# A helical minibinder against a pectin degradation protein

The starting design is a helical minibinder of 77 residues with no reliably predicted position on its target, a pectin degradation protein. All structures and effects on binding described here are computed estimates, and none has been measured.

Target sequence: MNTGSFFINDEHDWQDVEPGIQRKIVAHTPDLMAVCVKFDRGAVGTPHQHERHDQIGYVVQGAFEVELEGEKRRLSPGDAFVAPHHTMHGAVALEPDSLVIDLFSPRRDDMLKS

Starting binder sequence: MTEEEKIRAFVKKLKDKIAAGELLTEEEYDKALDYIYYMAQNGMEESPENKELKIIAIIYVKQEEKREEKNGKGKNQ

Folding the sequences together gives this model.
């Protein structure tokens, strides 16, 4: 549950969350959370919206097709999307081992269950 | 027919095709994504069909990778 002041990637295991999708919680405070998400090629991140959280997705590796409220865009490393609360969004990975950093404000407590 | 019944029938059809060794079409893949989106909008994320359609989407992508490799696009033959 707790993350320290530093995140050392190799010290943490991937958690399986959906078919072809794994995640690691990178860091959090009550007002901010970062999560690293890894997709197999073709894996589908469930389209969804957050009632209480804004989200930014920043592509680190691979490629994604991201759909925001019906608009689709292909994102490469360095590209990002923003999904304010109540914005429906979903993603499909276009390359193997595609990575996105998801940022949430405020923190998603549902991910920290212990 | 309800949307749940349509989705269940569609999943069965695609699973039967896969079991029979038949290739999935791009139209079937697109429809699978549409149903995944529909289920998310309607609170159906926990249904077995949602998981099955996500697996089917991965199967299609792997099918297309294999077809591209056979076509010799920039690889050693």
């Amino acid at each position: 549950m707790n993350t320290g002041s530093f995140f050392i990637n190799d010290e943490h295991d991937w958690q399986d969350v959906e078919p072809g999708i794994q995640r690691k919680i990178v860091a959090h405070t009550p007002d901010l959370m970062a999560v690293c998400v890894k997709f197999d090629r073709g894996a589908v991140g469930t389209p969804h919206q957050h009632e209480r959280h804004d989200q930014i997705g920043y592509v680190v590796q691979g490629a994604f097709e991201v759909e925001l409220e019906g608009e689709k865009r292909r994102l490469s490393p360095g590209d990002a999307f923003v999904a304010p609360h109540h914005t429906m969004h979903g993603a499909v990975a276009l390359e193997p081992d595609s990575l996105v950093i998801d940022l949430f404000s405020p923190r998603r407590d549902d991910m920290l269950k212990s | 027919m309800t949307e749940e019944e349509k989705i269940r029938a569609f999943v069965k059809k695609l699973k039967d095709k896969i079991a029979a060794g038949e290739l999935l079409t791009e139209e079937e893949y697109d429809k699978a994504l549409d149903y995944i989106y529909y289920m998310a909008q309607n609170g159906m994320e926990e249904s077995p069909e949602n998981k099955e359609l996500k697996i089917i989407a991965i199967i299609y992508v792997k099918q297309e990778e294999k077809r591209e490799e056979k076509n010799g696009k920039g690889k050693n033959q």

Each variant introduces mutations into the best design so far and is compared with it.

## The second and third helices

The first variant combines Y37M and A40L in helix 2, and the predicted outcome is a loss of binding. One mutation replaces an aromatic ring with a flexible chain, while the other enlarges a small nonpolar residue. Neither design can be placed reliably, so contacts cannot explain the difference. The starting design is retained.

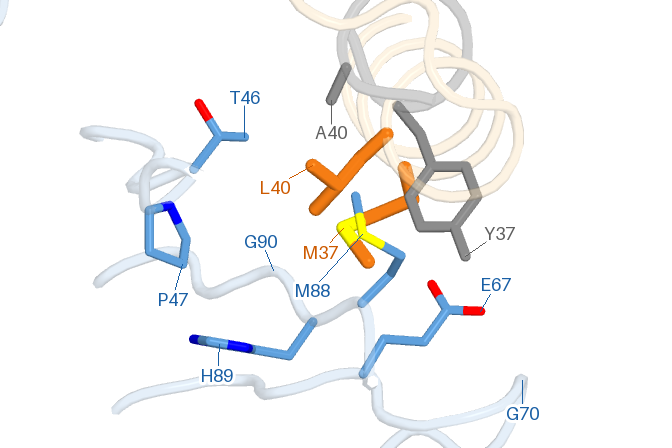
Y37M and A40L with target T46, P47, E67 and H89, showing old side chains in gray, new ones in orange and target residues in blue. Only one of the repeated predictions is pictured each time, with dashes for its possible hydrogen bonds; only those that persist from model to model count as bonds in the text.

Computationally, the binder carrying V61N in helix 3 binds better than the starting design. It now adopts a defined position, with binder N61 hydrogen bonding to target R41 and resting against target R41 and G42. An amide can accept a hydrogen bond from arginine, as valine cannot, which plausibly anchors the helix. V61N is carried forward.

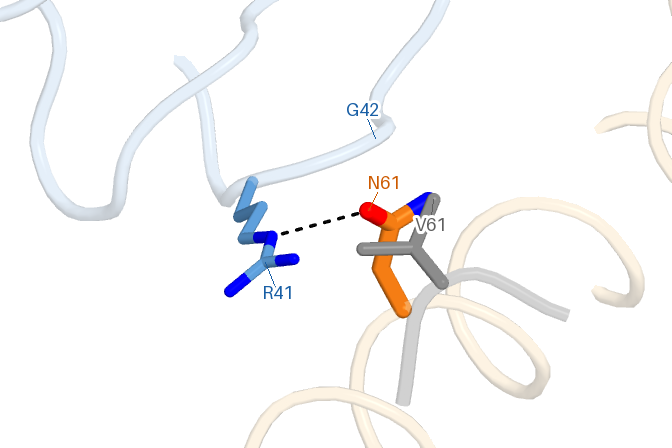
V61N with target R41 and G42.

Following L33I and A40D in helix 2, the modelled complex shows greatly impaired binding. Beforehand, binder L33 grazes target V44 and binder A40 lies against target P47; afterwards, the binder's placement is uncertain. The effects of altered branching and added charge cannot be separated, and the pair is discarded.

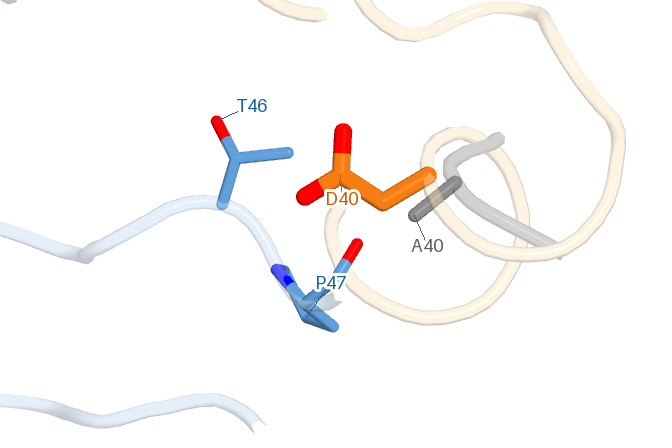
A40D with target T46 and P47.

If I55L and E65S were made in helix 3, binding would be expected to suffer severely. Binder I55 contacts target P19 and binder E65 lies along target R41, but the variant has no dependable arrangement. Reshaping the nonpolar contact or removing an acid beside the arginine could be responsible. Neither mutation is kept.

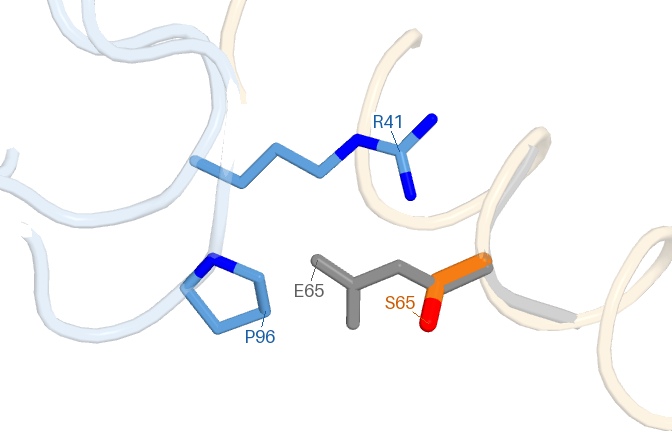
E65S, superimposed on the earlier design's pose, with target R41 and P96.

## Around the target segment from V44 to H48

The predicted outcome of A40D in helix 2, E46D in the following loop and N50Q in helix 3 is an improvement. Where binder A40 rested on target P47, D40 lies against target T46 and hydrogen bonds to both that residue and the backbone of target H48. Binder positions 46 and 50, previously without stable partners, brush target H48 and T46 respectively.

Elsewhere, binder Y37 settles against target V44 and H89, and binder Q41 hydrogen bonds to that histidine. Binder K54 leaves target P19, however, and binder N61 loses its bond to target R41. The aspartate's hydrogen bonds are an attractive explanation, but A40D fares badly alongside L33I, so any benefit seems to depend on context. All three mutations are adopted.

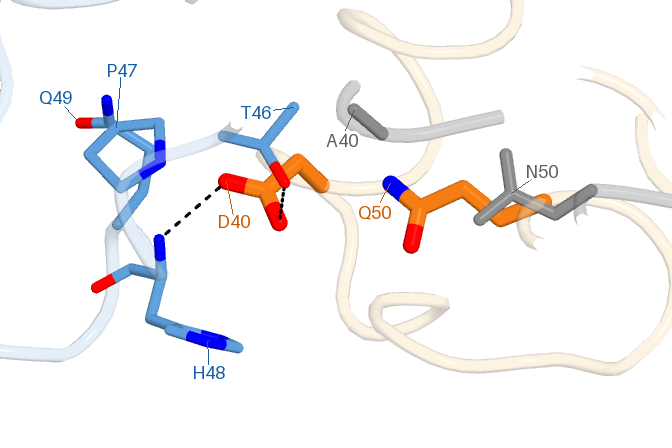
A40D and N50Q with target T46, P47, H48 and Q49.

With D30Q and D34E in helix 2, computed binding compares favorably with the best design so far. Neither aspartate has a persistent partner; after mutation, binder Q30 just reaches target K72, and binder E34 still has none. The hydrogen bond from binder N61 to target R41 returns. The local contacts explain little, suggesting an indirect effect, and both mutations are kept.

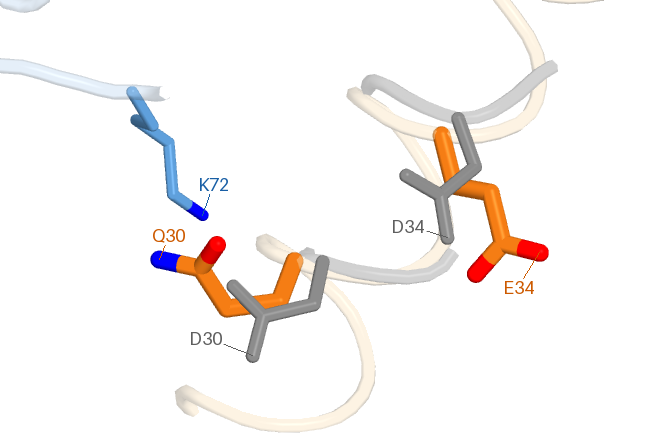
D30Q and D34E with target K72.

After Y37S in helix 2 and K54R in helix 3, predicted binding falls sharply. Binder Y37 ordinarily covers target V44, T46, E67, H89 and G90, while binder K54 forms a salt bridge with target E18 and a hydrogen bond with target T46. The variant cannot be positioned with confidence and is rejected. Serine lacks the ring's broad surface, and arginine preserves charge while changing geometry, so either may contribute.

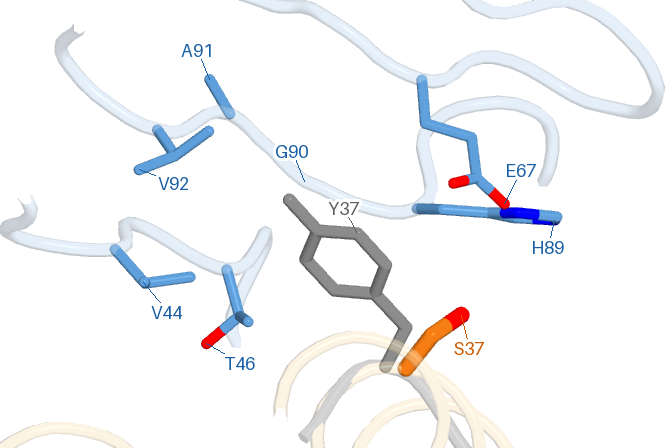
Y37S, overlaid on the earlier design's pose, with target V44, T46, E67, H89 and G90.

Making Q50F and E65D in helix 3 would be expected to compromise binding. Binder F50 sits against target T46, which glutamine only skims, and binder D65 turns a packing contact with target R41 into a salt bridge. Binder K51 also gains contact with target P19, and binder K54 meets target V44 and hydrogen bonds to its backbone. These apparent gains do not explain the loss, and the pair is dropped.

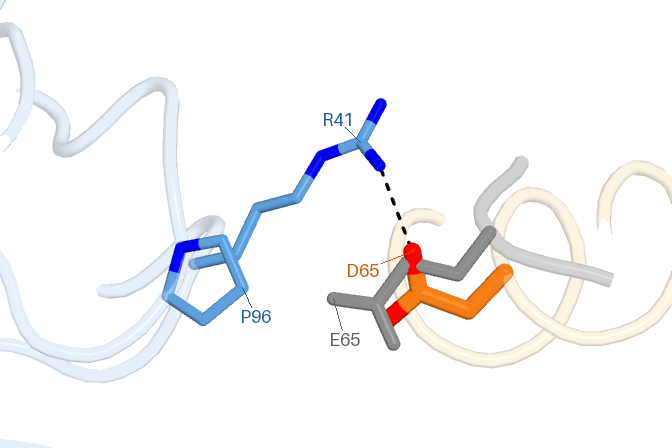
E65D with target R41 and P96.

For L33I and I36T in helix 2, the computed outcome is better engagement of the target. Binder L33 lightly touches target V44, E65 and V92, whereas I33 brushes only V44. Binder T36 trades isoleucine's packing against target V44 for glancing contacts with target V44 and T46. Meanwhile, binder Y37 gains a hydrogen bond to the backbone of target A91, and binder K54 returns to target P19. Less bulk nearby may let the tyrosine seat better, although neither mutation is isolated. Both are carried forward.

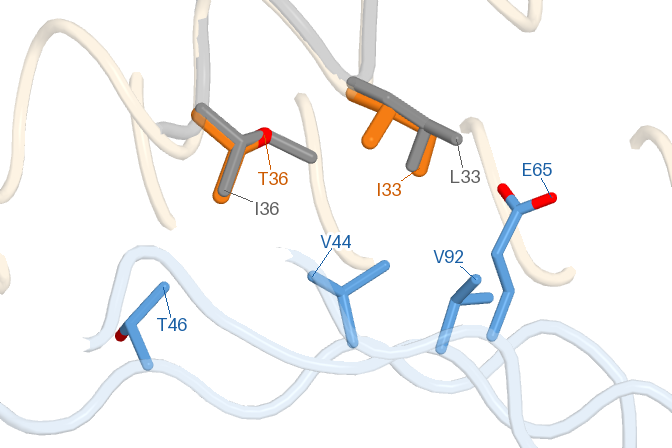
I36T and L33I with target V44, T46, E65 and V92.

## The target's strand surface and the patch at P19

In the calculations, the binder carrying Y29W and Y37S in helix 2 binds far less well than the best design so far. Binder Y29 only grazes target V92, whereas binder Y37 has broad packing and its bond to target A91. The variant has no settled placement and is set aside. The earlier contacts make Y37S the likelier cause, though this pair cannot establish it.

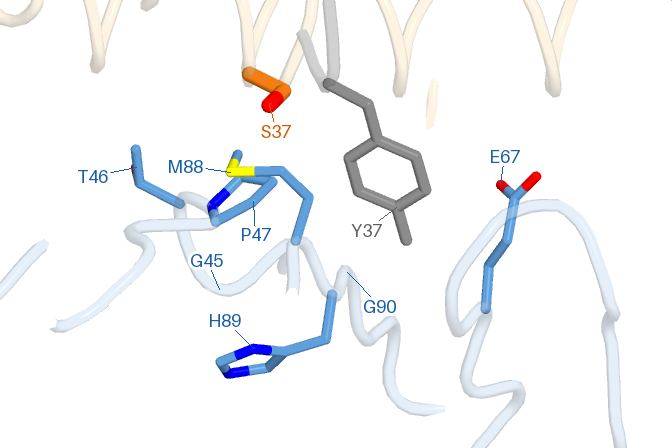
Y37S with target G45, T46, P47, E67 and H89.

Following Y37S alone, modelled binding is again greatly impaired, and the mutation is rejected. This single change suffices to leave the binder's position unresolved. Serine retains a hydroxyl, but is presumably too short to cover target V44, H89 and G90 or to reach the backbone of target A91.

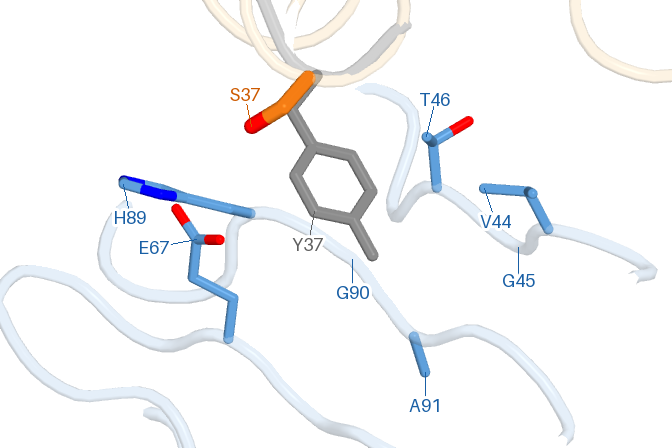
Y37S, placed on the earlier design's pose, with target V44, H89, G90 and A91.

If I58H were made in helix 3, predicted binding would be much weaker. Binder I58 nestles against target P19 and A43, and with histidine no reliable complex emerges. These nonpolar side chains probably suit a branched hydrocarbon better than a flat, polar ring. Isoleucine stays.

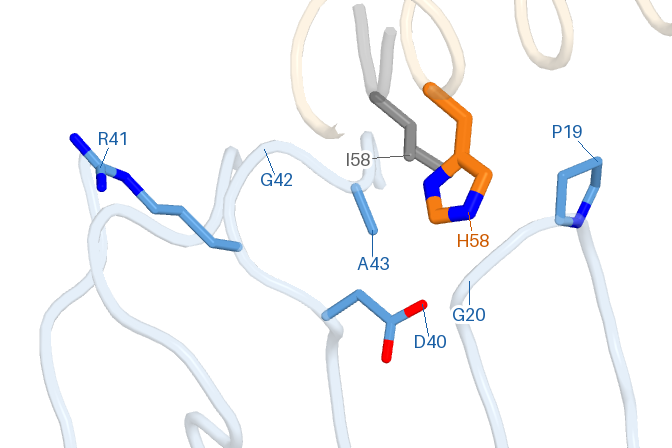
I58H with target P19, G20, G42 and A43.

The predicted result of E45L in the binder's loop and N61K in helix 3 is a large loss. Binder E45 contacts target H48, and L45 extends this to target Q49 and H50. Binder K61 still lies against target R41 and G42 but lacks asparagine's hydrogen bond. Binder E64 gains a salt bridge to target R41, while binder K54 loses contact with target P19. Placing a positive charge beside the arginine may outweigh the added contacts, though E45L could also contribute. Neither is retained.

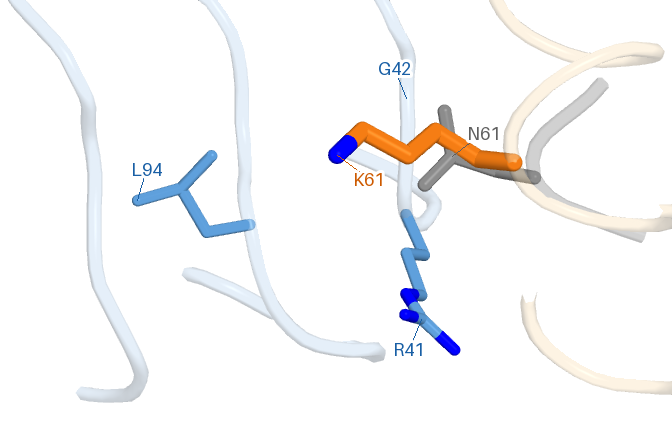
N61K with target R41, G42 and L94.

Computationally, A57Y with I58H in helix 3 compares very unfavorably with the best design so far. Binder A57 skims target G42 and V44, next to where binder I58 meets target P19 and A43. The variant has no clear position and is discarded. Tyrosine might crowd this space, but I58H is already damaging alone, so the effect of A57Y remains unknown.

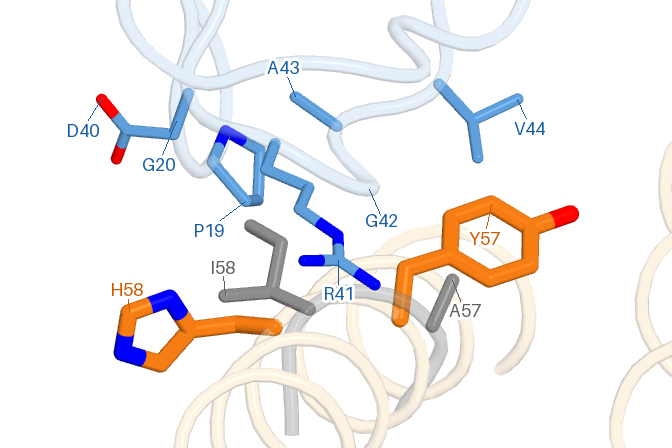
I58H and A57Y, superimposed on the earlier design's pose, with target P19, G42, A43 and V44.

After Y37F in helix 2, the complex shows much poorer predicted binding. The ring still contacts target V44, T46, E67 and G90 and now meets V92, but loses target H89 and the hydrogen bond to target A91. Binder D40 also loses its bond to the backbone of target H48, while binder K54 gains packing against target T46. Since phenylalanine lacks only the hydroxyl, that group appears to hold the ring, and perhaps the helix, in register. Tyrosine is kept.

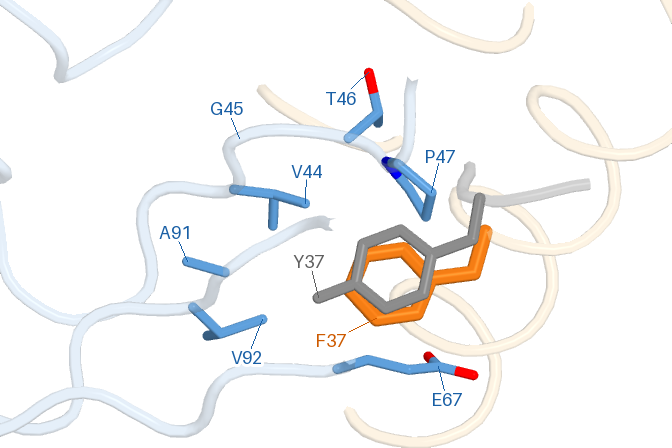
Y37F with target V44, T46, E67, A91 and V92.

## Charged residues around target R41 and E18

Introducing I58K and E64K into helix 3 would be expected to weaken binding greatly. The first puts a charge where binder I58 meets nonpolar target P19 and A43; the second reverses a charge at the edge of target R41. Both are plausible liabilities, but the variant's contacts cannot be assigned with confidence. The pair is rejected.

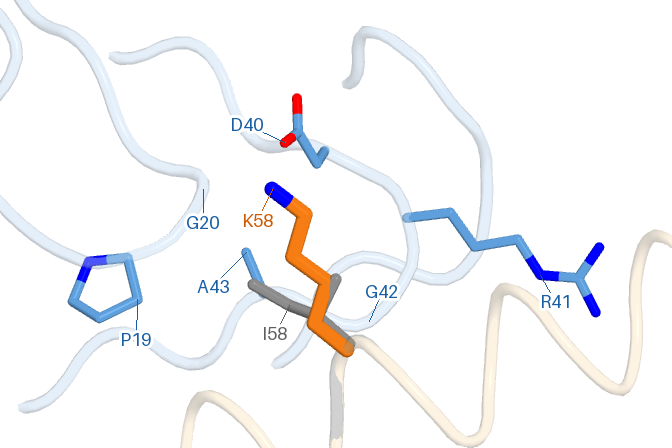
I58K, overlaid on the earlier design's pose, with target P19, G20 and A43.

The modelled outcome of Q41L in helix 2 with E64K in helix 3 is a large loss. Binder L41 keeps glutamine's contact with target H89 and adds target Q49. Where binder E64 lightly touched target R41, K64 brings a like charge close, and binder N61 loses its hydrogen bond to that arginine. Repulsion is a reasonable inference, although E64K is not isolated. Neither mutation is adopted.

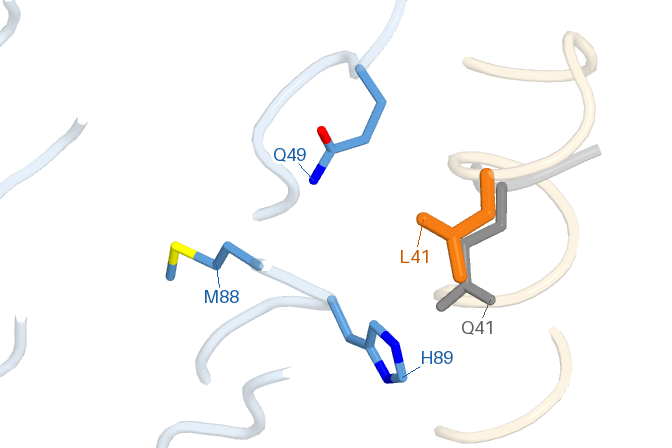
Q41L with target Q49, M88 and H89.

The binder carrying N61K alone is computed to bind far worse than the best design so far. Asparagine hydrogen bonds to target R41 and rests on target R41 and G42, whereas lysine leaves the binder's placement uncertain. Its charged amine cannot accept that bond and probably repels the arginine. Asparagine remains.

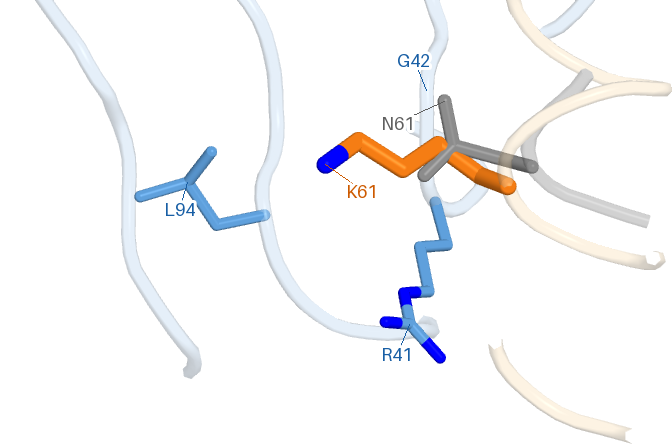
N61K beside target R41, G42 and L94.

Following K54Y and E68D in helix 3, predicted binding is severely impaired. Binder K54 pairs with target E18, lies against target P19 and hydrogen bonds to target T46, while binder E68 forms a salt bridge with target R41. No trustworthy arrangement is found for the variant. Removing one charge and shortening the reach of the other could disrupt either bridge, and both mutations are dropped.

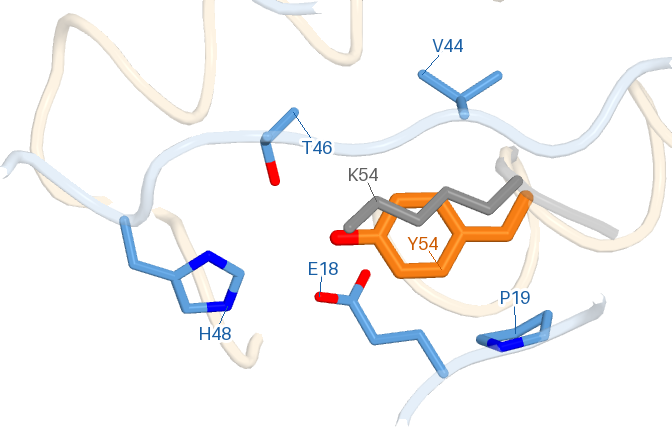
K54Y, placed on the earlier design's pose, with target E18, P19 and T46.

## The interface as a whole

The best design overall carries D30Q, L33I, D34E, I36T, A40D, E46D, N50Q and V61N. It has a confidently modelled interface and is predicted to bind far better than the starting design.

Final binder sequence: MTEEEKIRAFVKKLKDKIAAGELLTEEEYQKAIEYTYYMDQNGMEDSPEQKELKIIAIIYNKQEEKREEKNGKGKNQ

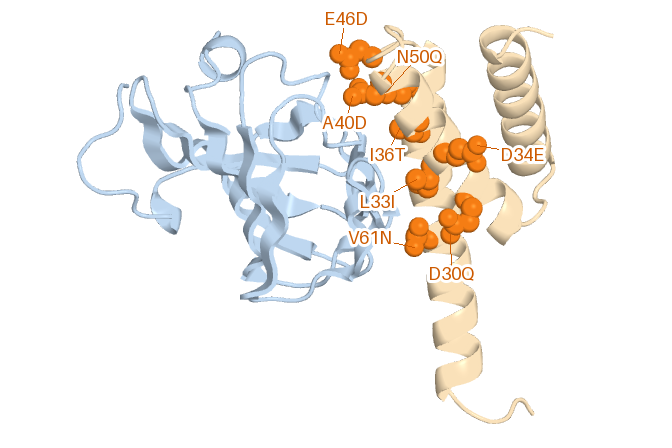
The final complex, with the target in pale blue, the binder in pale orange and side chains that differ from the start as orange spheres.

On the binder's second helix, the predictions favor tyrosine at position 37, with its ring across the target's strands and its hydroxyl available to the backbone of target A91. Aspartate at binder position 40 suits target T46 and H48, although its benefit is seen only in combination. Nearby, binder Q41 meets target H89, and binder E45 and D46 engage target H48.

On the third helix, they favor a nonpolar residue such as isoleucine at position 58, against target P19 and A43, and a neutral hydrogen bond acceptor such as asparagine at 61, facing target R41. Paired mutations give less direct support for binder K54 opposite target E18, binder I55 on target P19, and binder E65 and E68 around target R41.

The predictions argue against removing the ring or hydroxyl of binder Y37, putting polar groups at binder position 58, and placing positive charge near target R41. Added contacts alone do not ensure better predicted binding, particularly when an existing hydrogen bond is lost.